# Substitutions in a nanobody against a Burkholderiales hydrolase

The target is a gamma-glutamyl-gamma-aminobutyrate hydrolase family protein from Burkholderiales.

Target sequence: DGLVLHGGADVWPGSYGEDPLEERWSGDRVRDEYDKALVASFEKAGKPVFGICRGLQLLNVAFGGTLYQDIATQVPESFVHRDAVVYDQNFHSVEIVQGTQLSRLYPGVERARVNSIHHQGIKDLSPEFVAEAFSVPDGMVEAIRRKDPAKSYIAALQWHPEFHQPGSDTIDDAAVLEDFLCAVRDAKNHAPVG

Starting nanobody, numbered sequentially along the chain: EVQLQASGGGLVQPGGSLRLSCAASGIIIRYYKMSWYRQAPGKQREVVATIDHTGRTDYQDSVEGRFTISRDMAKNTVYLQMNSLKPEDTAVYFCNAESLTEPGGDYWGQGTQVTVSS

This is the structural model for those sequences.
Amino acid sequence: DGLVLHGGADVWPGSYGEDPLEERWSGDRVRDEYDKALVASFEKAGKPVFGICRGLQLLNVAFGGTLYQDIATQVPESFVHRDAVVYDQNFHSVEIVQGTQLSRLYPGVERARVNSIHHQGIKDLSPEFVAEAFSVPDGMVEAIRRKDPAKSYIAALQWHPEFHQPGSDTIDDAAVLEDFLCAVRDAKNHAPVG
Amino acid sequence: EVQLQASGGGLVQPGGSLRLSCAASGIIIRYYKMSWYRQAPGKQREVVATIDHTGRTDYQDSVEGRFTISRDMAKNTVYLQMNSLKPEDTAVYFCNAESLTEPGGDYWGQGTQVTVSS
Repeated sequence: DGLVLHGGADVWPGSYGEDPLEERWSGDRVRDEYDKALVASFEKAGKPVFGICRGLQLLNVAFGGTLYQDIATQVPESFVHRDAVVYDQNFHSVEIVQGTQLSRLYPGVERARVNSIHHQGIKDLSPEFVAEAFSVPDGMVEAIRRKDPAKSYIAALQWHPEFHQPGSDTIDDAAVLEDFLCAVRDAKNHAPVG
Repeated sequence: EVQLQASGGGLVQPGGSLRLSCAASGIIIRYYKMSWYRQAPGKQREVVATIDHTGRTDYQDSVEGRFTISRDMAKNTVYLQMNSLKPEDTAVYFCNAESLTEPGGDYWGQGTQVTVSS
């Protein structure tokens, strides 16, 4: 009754109207087309969608946004968002934008620590979304949410909740995951006749 | 109330320089895509330079290499340094802020006149 888009390979630059800057960043067109079709199907059915890492990037592109194909190349003074030496132990702070739904899930929290295992990031944010969190070191968008509350639930995180250890100094992901699960339960309880 | 106060225009000779400023109040420019536009008499308003939330810049071809957009987060101000000015750069220059966090958060400043003539 809900869709979760996981991390994975690069998003194909053709999905947002670009040629690959390098062959290694060409992505997987077949998977992208499949995932976009799933998103469209779930949206049409009014079912919640949640994106994680690549999933955030795919959602942005599916709704008309673009990506940096490689942050380090295209934004040279940026934070290193993927470091193969430390892999899932690469961290930075995010600023949670006050007044957003995300901020209401974390009352009194303006900054939180998250992992970073991605080399792509949002360049042009889709007009269908708002940004809810930004990377403190370089301003990369780290959380998005569907702009119009009358439309289906869509939210996404650039970090990986599954790699945060309970009791660590990272953000407590339970609140954002529960937000999504509540949306799934609401969609089931209000499922249309037919 | 959101205000974008543009200043720094004036009359200069060809080859001269000007620095435009856009001081913002009522918003924090970090959450905005900031742009300079210009409009010459009888022409449509056109984007000249853009600086996004990450600091990435983009320029109209005719000004690239001559104009530089920058921002000062502490002063909540965006700048346009205009060098090697040409008569065809004559226009009213406008700053614009487009929100990444708020629906409908698109704001415009009043223009500042730049005139390049002998």

All structures and binding effects described here come from computer prediction, not laboratory measurement.

## T to E at position 54

What is T to E at position 54, in CDR2, predicted to do to affinity? It lowers it. The binder's T54 hydrogen-bonds to target Y68 and rests against target M140. The candidate cannot be placed reliably, so poor tolerance of a longer, charged side chain is only an inference.

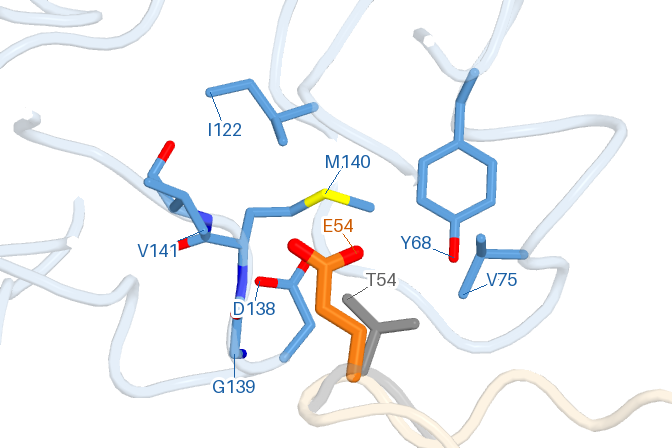
T to E at position 54, overlaid on the earlier pose near Y68 and M140, with the old side chain gray, the new orange and target residues blue. Dashes in these pictures mark polar contacts in a single prediction; the text goes by what most predictions agree on, which may be fewer bonds.

## L to V at position 100

If built, would a candidate with L to V at position 100 outbind the parent sequence? Probably not; it is predicted to fall short. In CDR3, L100 touches target L125 and F134 and makes a backbone hydrogen bond with target A131. No dependable pose emerges with valine, which may be too short.

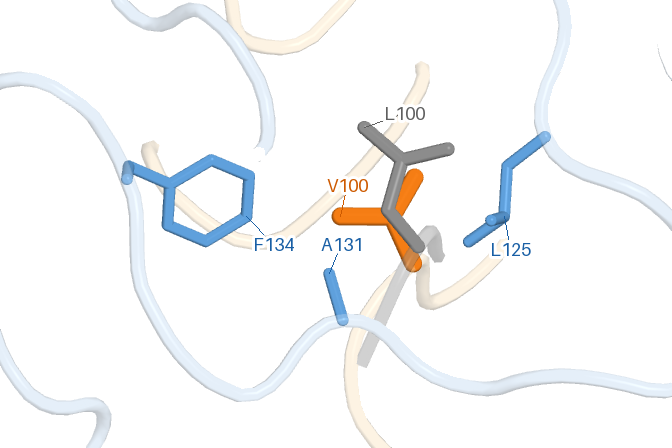
L to V at position 100, with target L125, A131 and F134.

## Y to L at position 31 and H to Q at position 53

Would Y to L at position 31 with H to Q at position 53 bind better or worse? Worse, the model predicts. Y31, in CDR1, hydrogen-bonds to target E95 and contacts V97 and F134, while H53, in CDR2, meets target F134 and V141. Both rings go and the pose becomes uncertain, but neither substitution can be blamed alone.

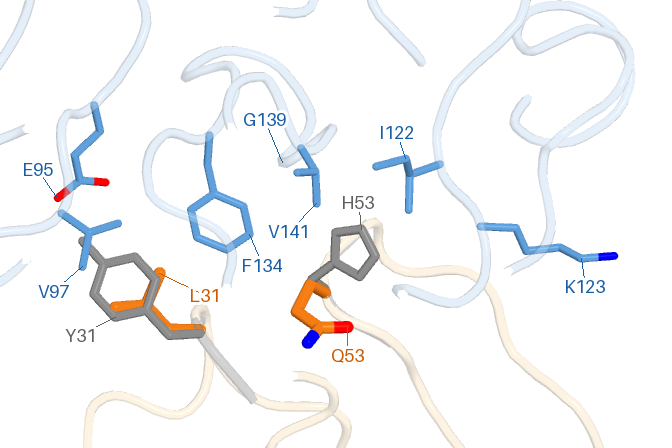
Both substitutions, at 31 and 53, overlaid on the earlier pose near target E95, F134 and V141.

## T to F at position 101

Does T to F at position 101 make a better binder? No, a worse one is predicted. T101, in CDR3, nestles against target V97, A131 and F134. The candidate has no trustworthy placement, perhaps because a ring is too bulky here.

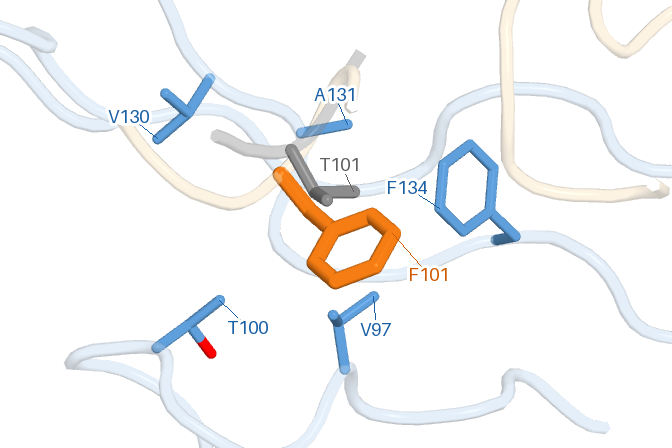
T to F at position 101, with target V97, A131 and F134.

## Y to H at position 31

Could you say whether Y to H at position 31 improves affinity? Yes, predicted affinity improves. Histidine keeps the hydrogen bond to target E95 and the contacts with E95, V97 and F134, while the binder's R56 loses touch with target K123. These contacts do not explain the gain, though a smaller polar ring may fit more comfortably. This candidate becomes the parent sequence.

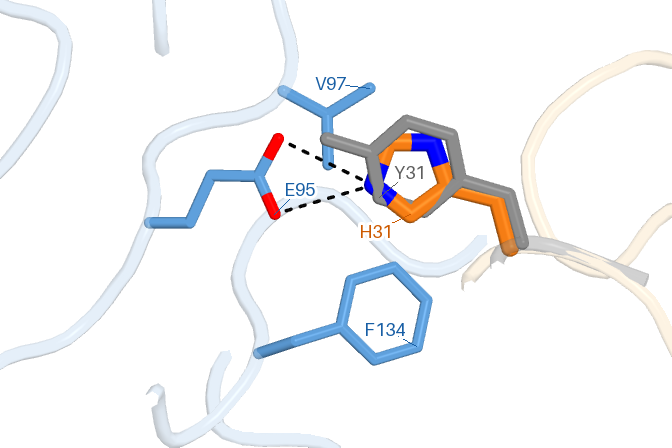
Y to H at position 31, with target E95, V97 and F134.

## H to P at position 53

What does H to P at position 53 do to modelled affinity? It lowers it. Proline still meets target F134 but loses V141, and its side chain cannot hydrogen-bond. The binder's R56 gains contact with target K123 and a salt bridge to D124, apparently without compensating.

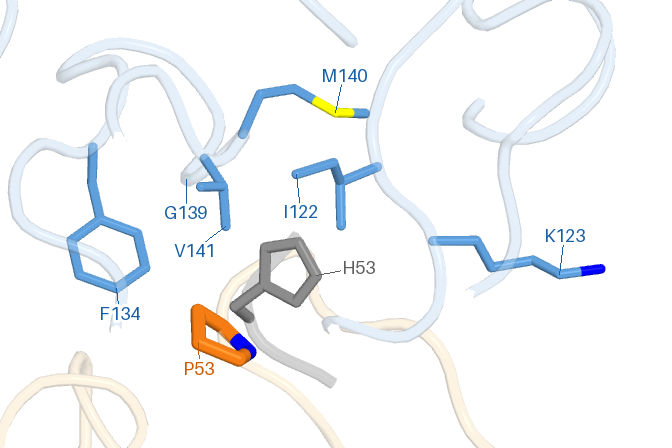
H to P at position 53, with target F134 and V141.

## H to M at position 53

Would H to M at position 53, once built, beat the parent sequence? Probably not; it is predicted to fall far short. Histidine's contacts with target F134 and V141 give way to an unresolved pose. A long, flexible side chain may be hard to accommodate.

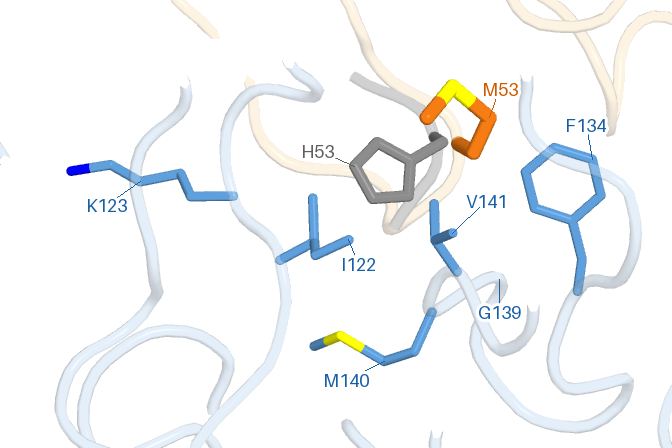
H to M at position 53, with target F134, G139 and V141.

## H to N at position 53

Would H to N at position 53 bind better or worse than the parent sequence? Better, by prediction. Asparagine gives up target V141, keeps F134 and adds a hydrogen bond to the backbone of G139. Its short amide seems well suited to reach that target loop. The parent sequence now carries H31 and N53.

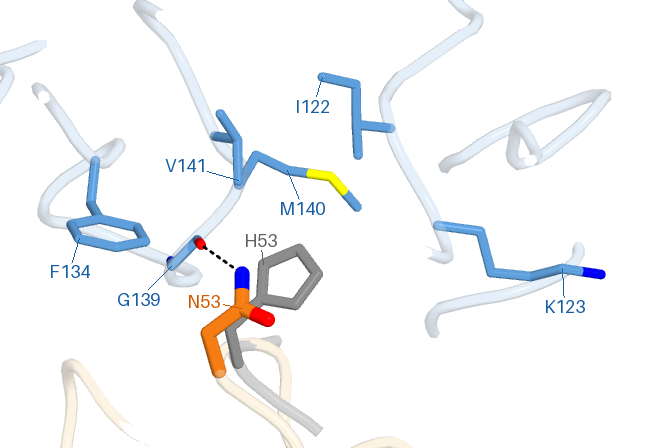
H to N at position 53, with target F134, G139 and V141.

## T to F at position 54

Does T to F at position 54 make a better binder? No, the model rates it worse. Phenylalanine touches target Y68, I71, V75, S78, D138 and M140, but loses threonine's hydrogen bond to Y68. The wider contact apparently cannot replace a small, well-placed hydroxyl.

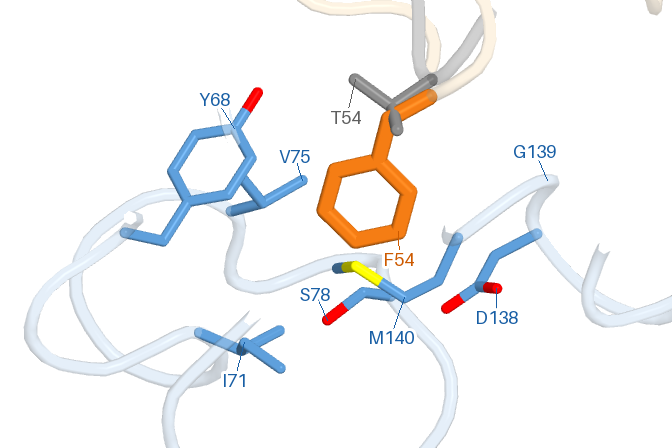
T to F at position 54, with target Y68, I71, V75 and M140.

## T to F at positions 54 and 101

Can you tell whether T to F at both positions 54 and 101 improves affinity? It does not; predicted affinity drops sharply. The threonines meet target Y68 and M140, and V97, A131 and F134, respectively. With two rings, no credible pose is found. Each substitution has already lost alone, so both may contribute.

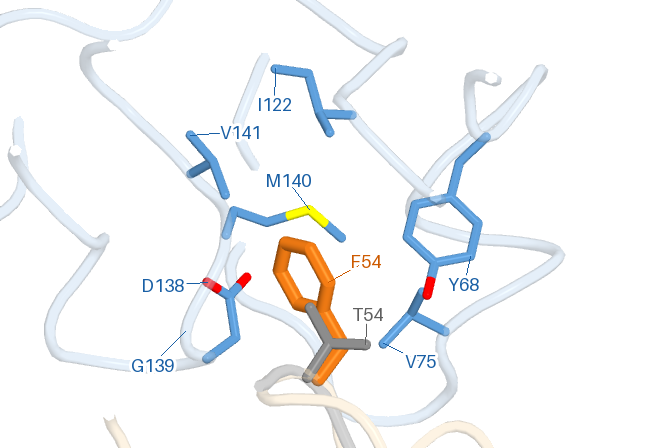
T to F at position 54, overlaid on the earlier pose near target Y68 and M140.

## R to S at position 56

What is R to S at position 56 expected to do to affinity? It lowers it greatly. In the parent sequence, this CDR2 arginine lies against target Y68 and K123 and forms a salt bridge with D124. Serine, short and uncharged, holds no steady contact, and the binder shifts, suggesting that arginine anchors it.

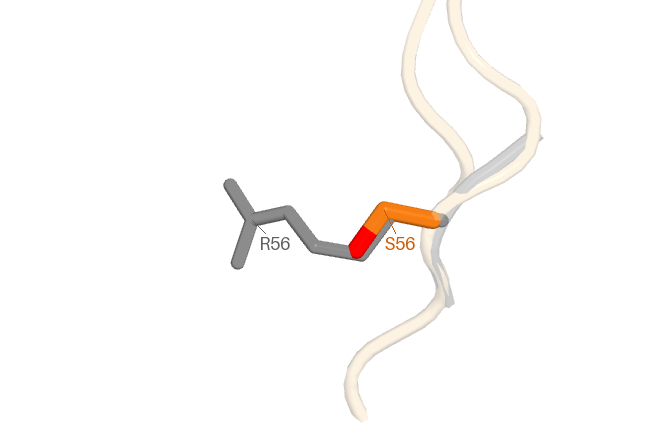
R to S at position 56, with the old binder overlaid on the new pose and no target residue close enough to draw.

## N to R at position 53

Assuming it were built, would a candidate with N to R at position 53 beat the parent sequence? Probably not; its predicted binding is far weaker. Asparagine's fit against target F134 and G139 is replaced by an unreliable pose. As with methionine, length may be the problem.

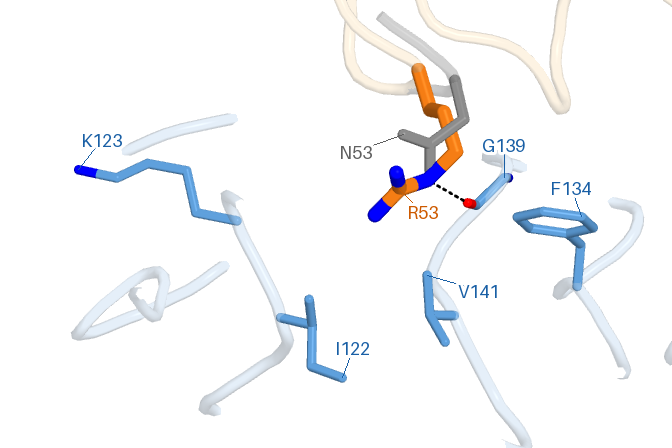
N to R at position 53, with target K123, F134 and G139.

## T to F at position 54 and P to Y at position 103

Would T to F at position 54 with P to Y at position 103 bind better or worse? Far worse, in the model. F54 again trades the bond to target Y68 for wider contact. In CDR3, P103 meets target V130 and K147, whereas tyrosine meets target G99 and T100 instead. The loss exceeds that from F54 alone, suggesting that tyrosine adds to it.

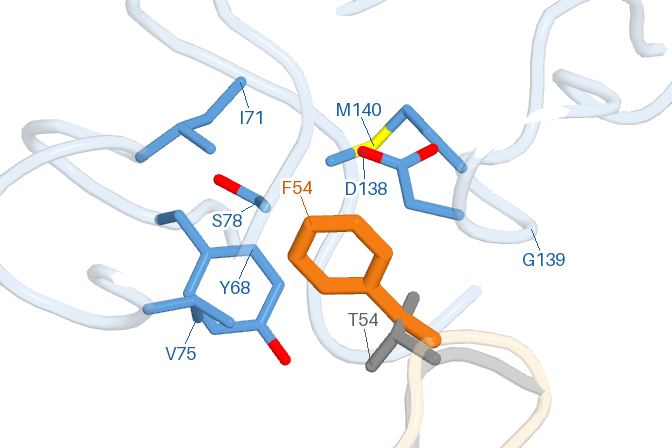
T to F at position 54, with target Y68, V75 and M140.

## D to V at position 52

Does D to V at position 52 make a better binder? No, predicted binding is about the same. D52, in CDR2, hydrogen-bonds to target Y68 in the starting design but by now only grazes Y68 and K123. Valine just brushes Y68, while the binder's T54 gains packing there. Little seems to depend on the aspartate, and the parent sequence stays unchanged.

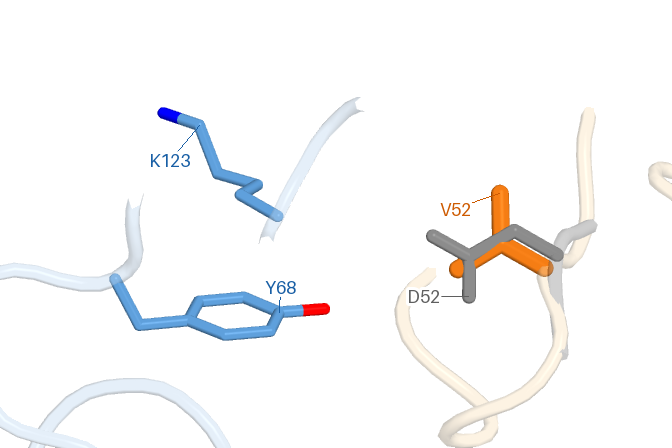
D to V at position 52, with target Y68 and K123.

## N to P at position 53 and L to S at position 100

Could you say whether N to P at position 53 with L to S at position 100 improves affinity? No, computed affinity falls steeply. The pair removes the amide that bonds to target G139 and the leucine that meets target L125 and F134. The pose is uncertain, and the two effects cannot be separated.

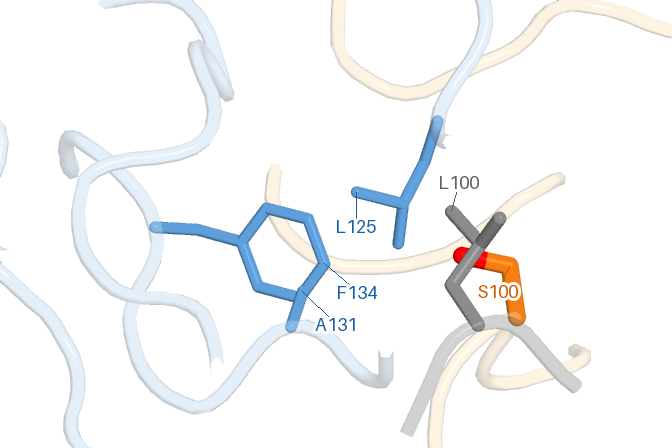
L to S at position 100, with target L125, A131 and F134.

## H to F at position 31

What does H to F at position 31 do to predicted affinity? It lowers it greatly. Phenylalanine still touches target E95, V97 and F134 but cannot hydrogen-bond to E95. Tyrosine and histidine both make that bond, which suggests that the acid needs a polar partner.

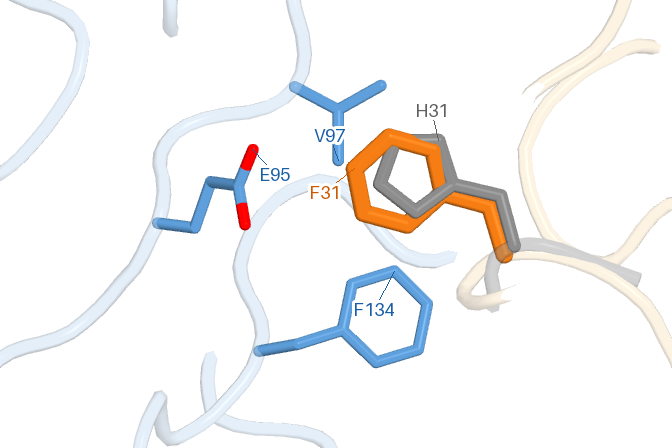
H to F at position 31, with target E95, V97 and F134.

## D to K at position 58 and D to N at position 106

If built, would D to K at position 58 with D to N at position 106 beat the parent sequence? Most likely yes, the model predicts. Neither position 58 in CDR2 nor 106 in CDR3 steadily touches the target, before or after, so contacts offer no explanation. A less negative binder may suit this surface, but neither substitution is tested alone. Both are kept.

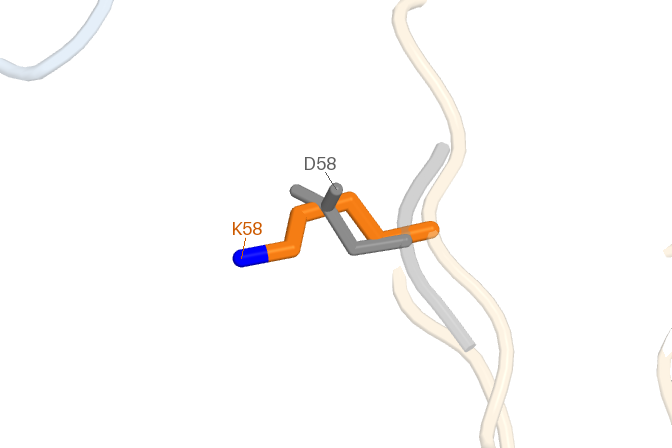
D to K at position 58, with no target residue close enough to draw.

## What the target wants from a binder

The best design carries H31, N53, K58 and N106. It is predicted to bind far better than the start, with moderate confidence in its interface.

Final sequence: EVQLQASGGGLVQPGGSLRLSCAASGIIIRHYKMSWYRQAPGKQREVVATIDNTGRTKYQDSVEGRFTISRDMAKNTVYLQMNSLKPEDTAVYFCNAESLTEPGGNYWGQGTQVTVSS

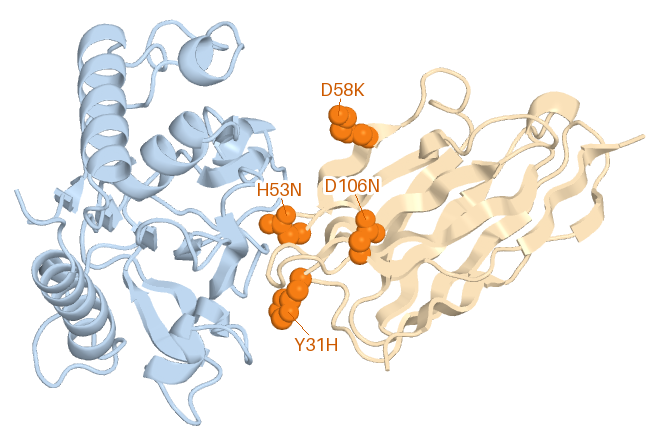
The final complex, target pale blue and binder pale orange, with side chains that differ from the start as orange spheres.

The predictions favor surrounding target F134 with binder positions 31, 53, 100 and 101. They prefer a polar ring at 31 that bonds to target E95, a short amide at 53 for the target's G139 backbone, leucine at 100 and a compact threonine at 101.

Around target Y68, they favor threonine's hydroxyl at 54 and a long, positive arginine at 56 that also reaches target D124. Proline at 103 suits target V130 and K147. The binder's R30 bonds to the backbone of target S135 and V136 in the final model, but is never varied.

Position 52 tolerates valine, and replacing the acids at 58 and 106 together is favored. The predictions discourage a nonpolar ring at 31, long side chains or proline at 53, glutamate at 54, phenylalanine at 54 or 101, and the shorter residues tried at 56 and 100.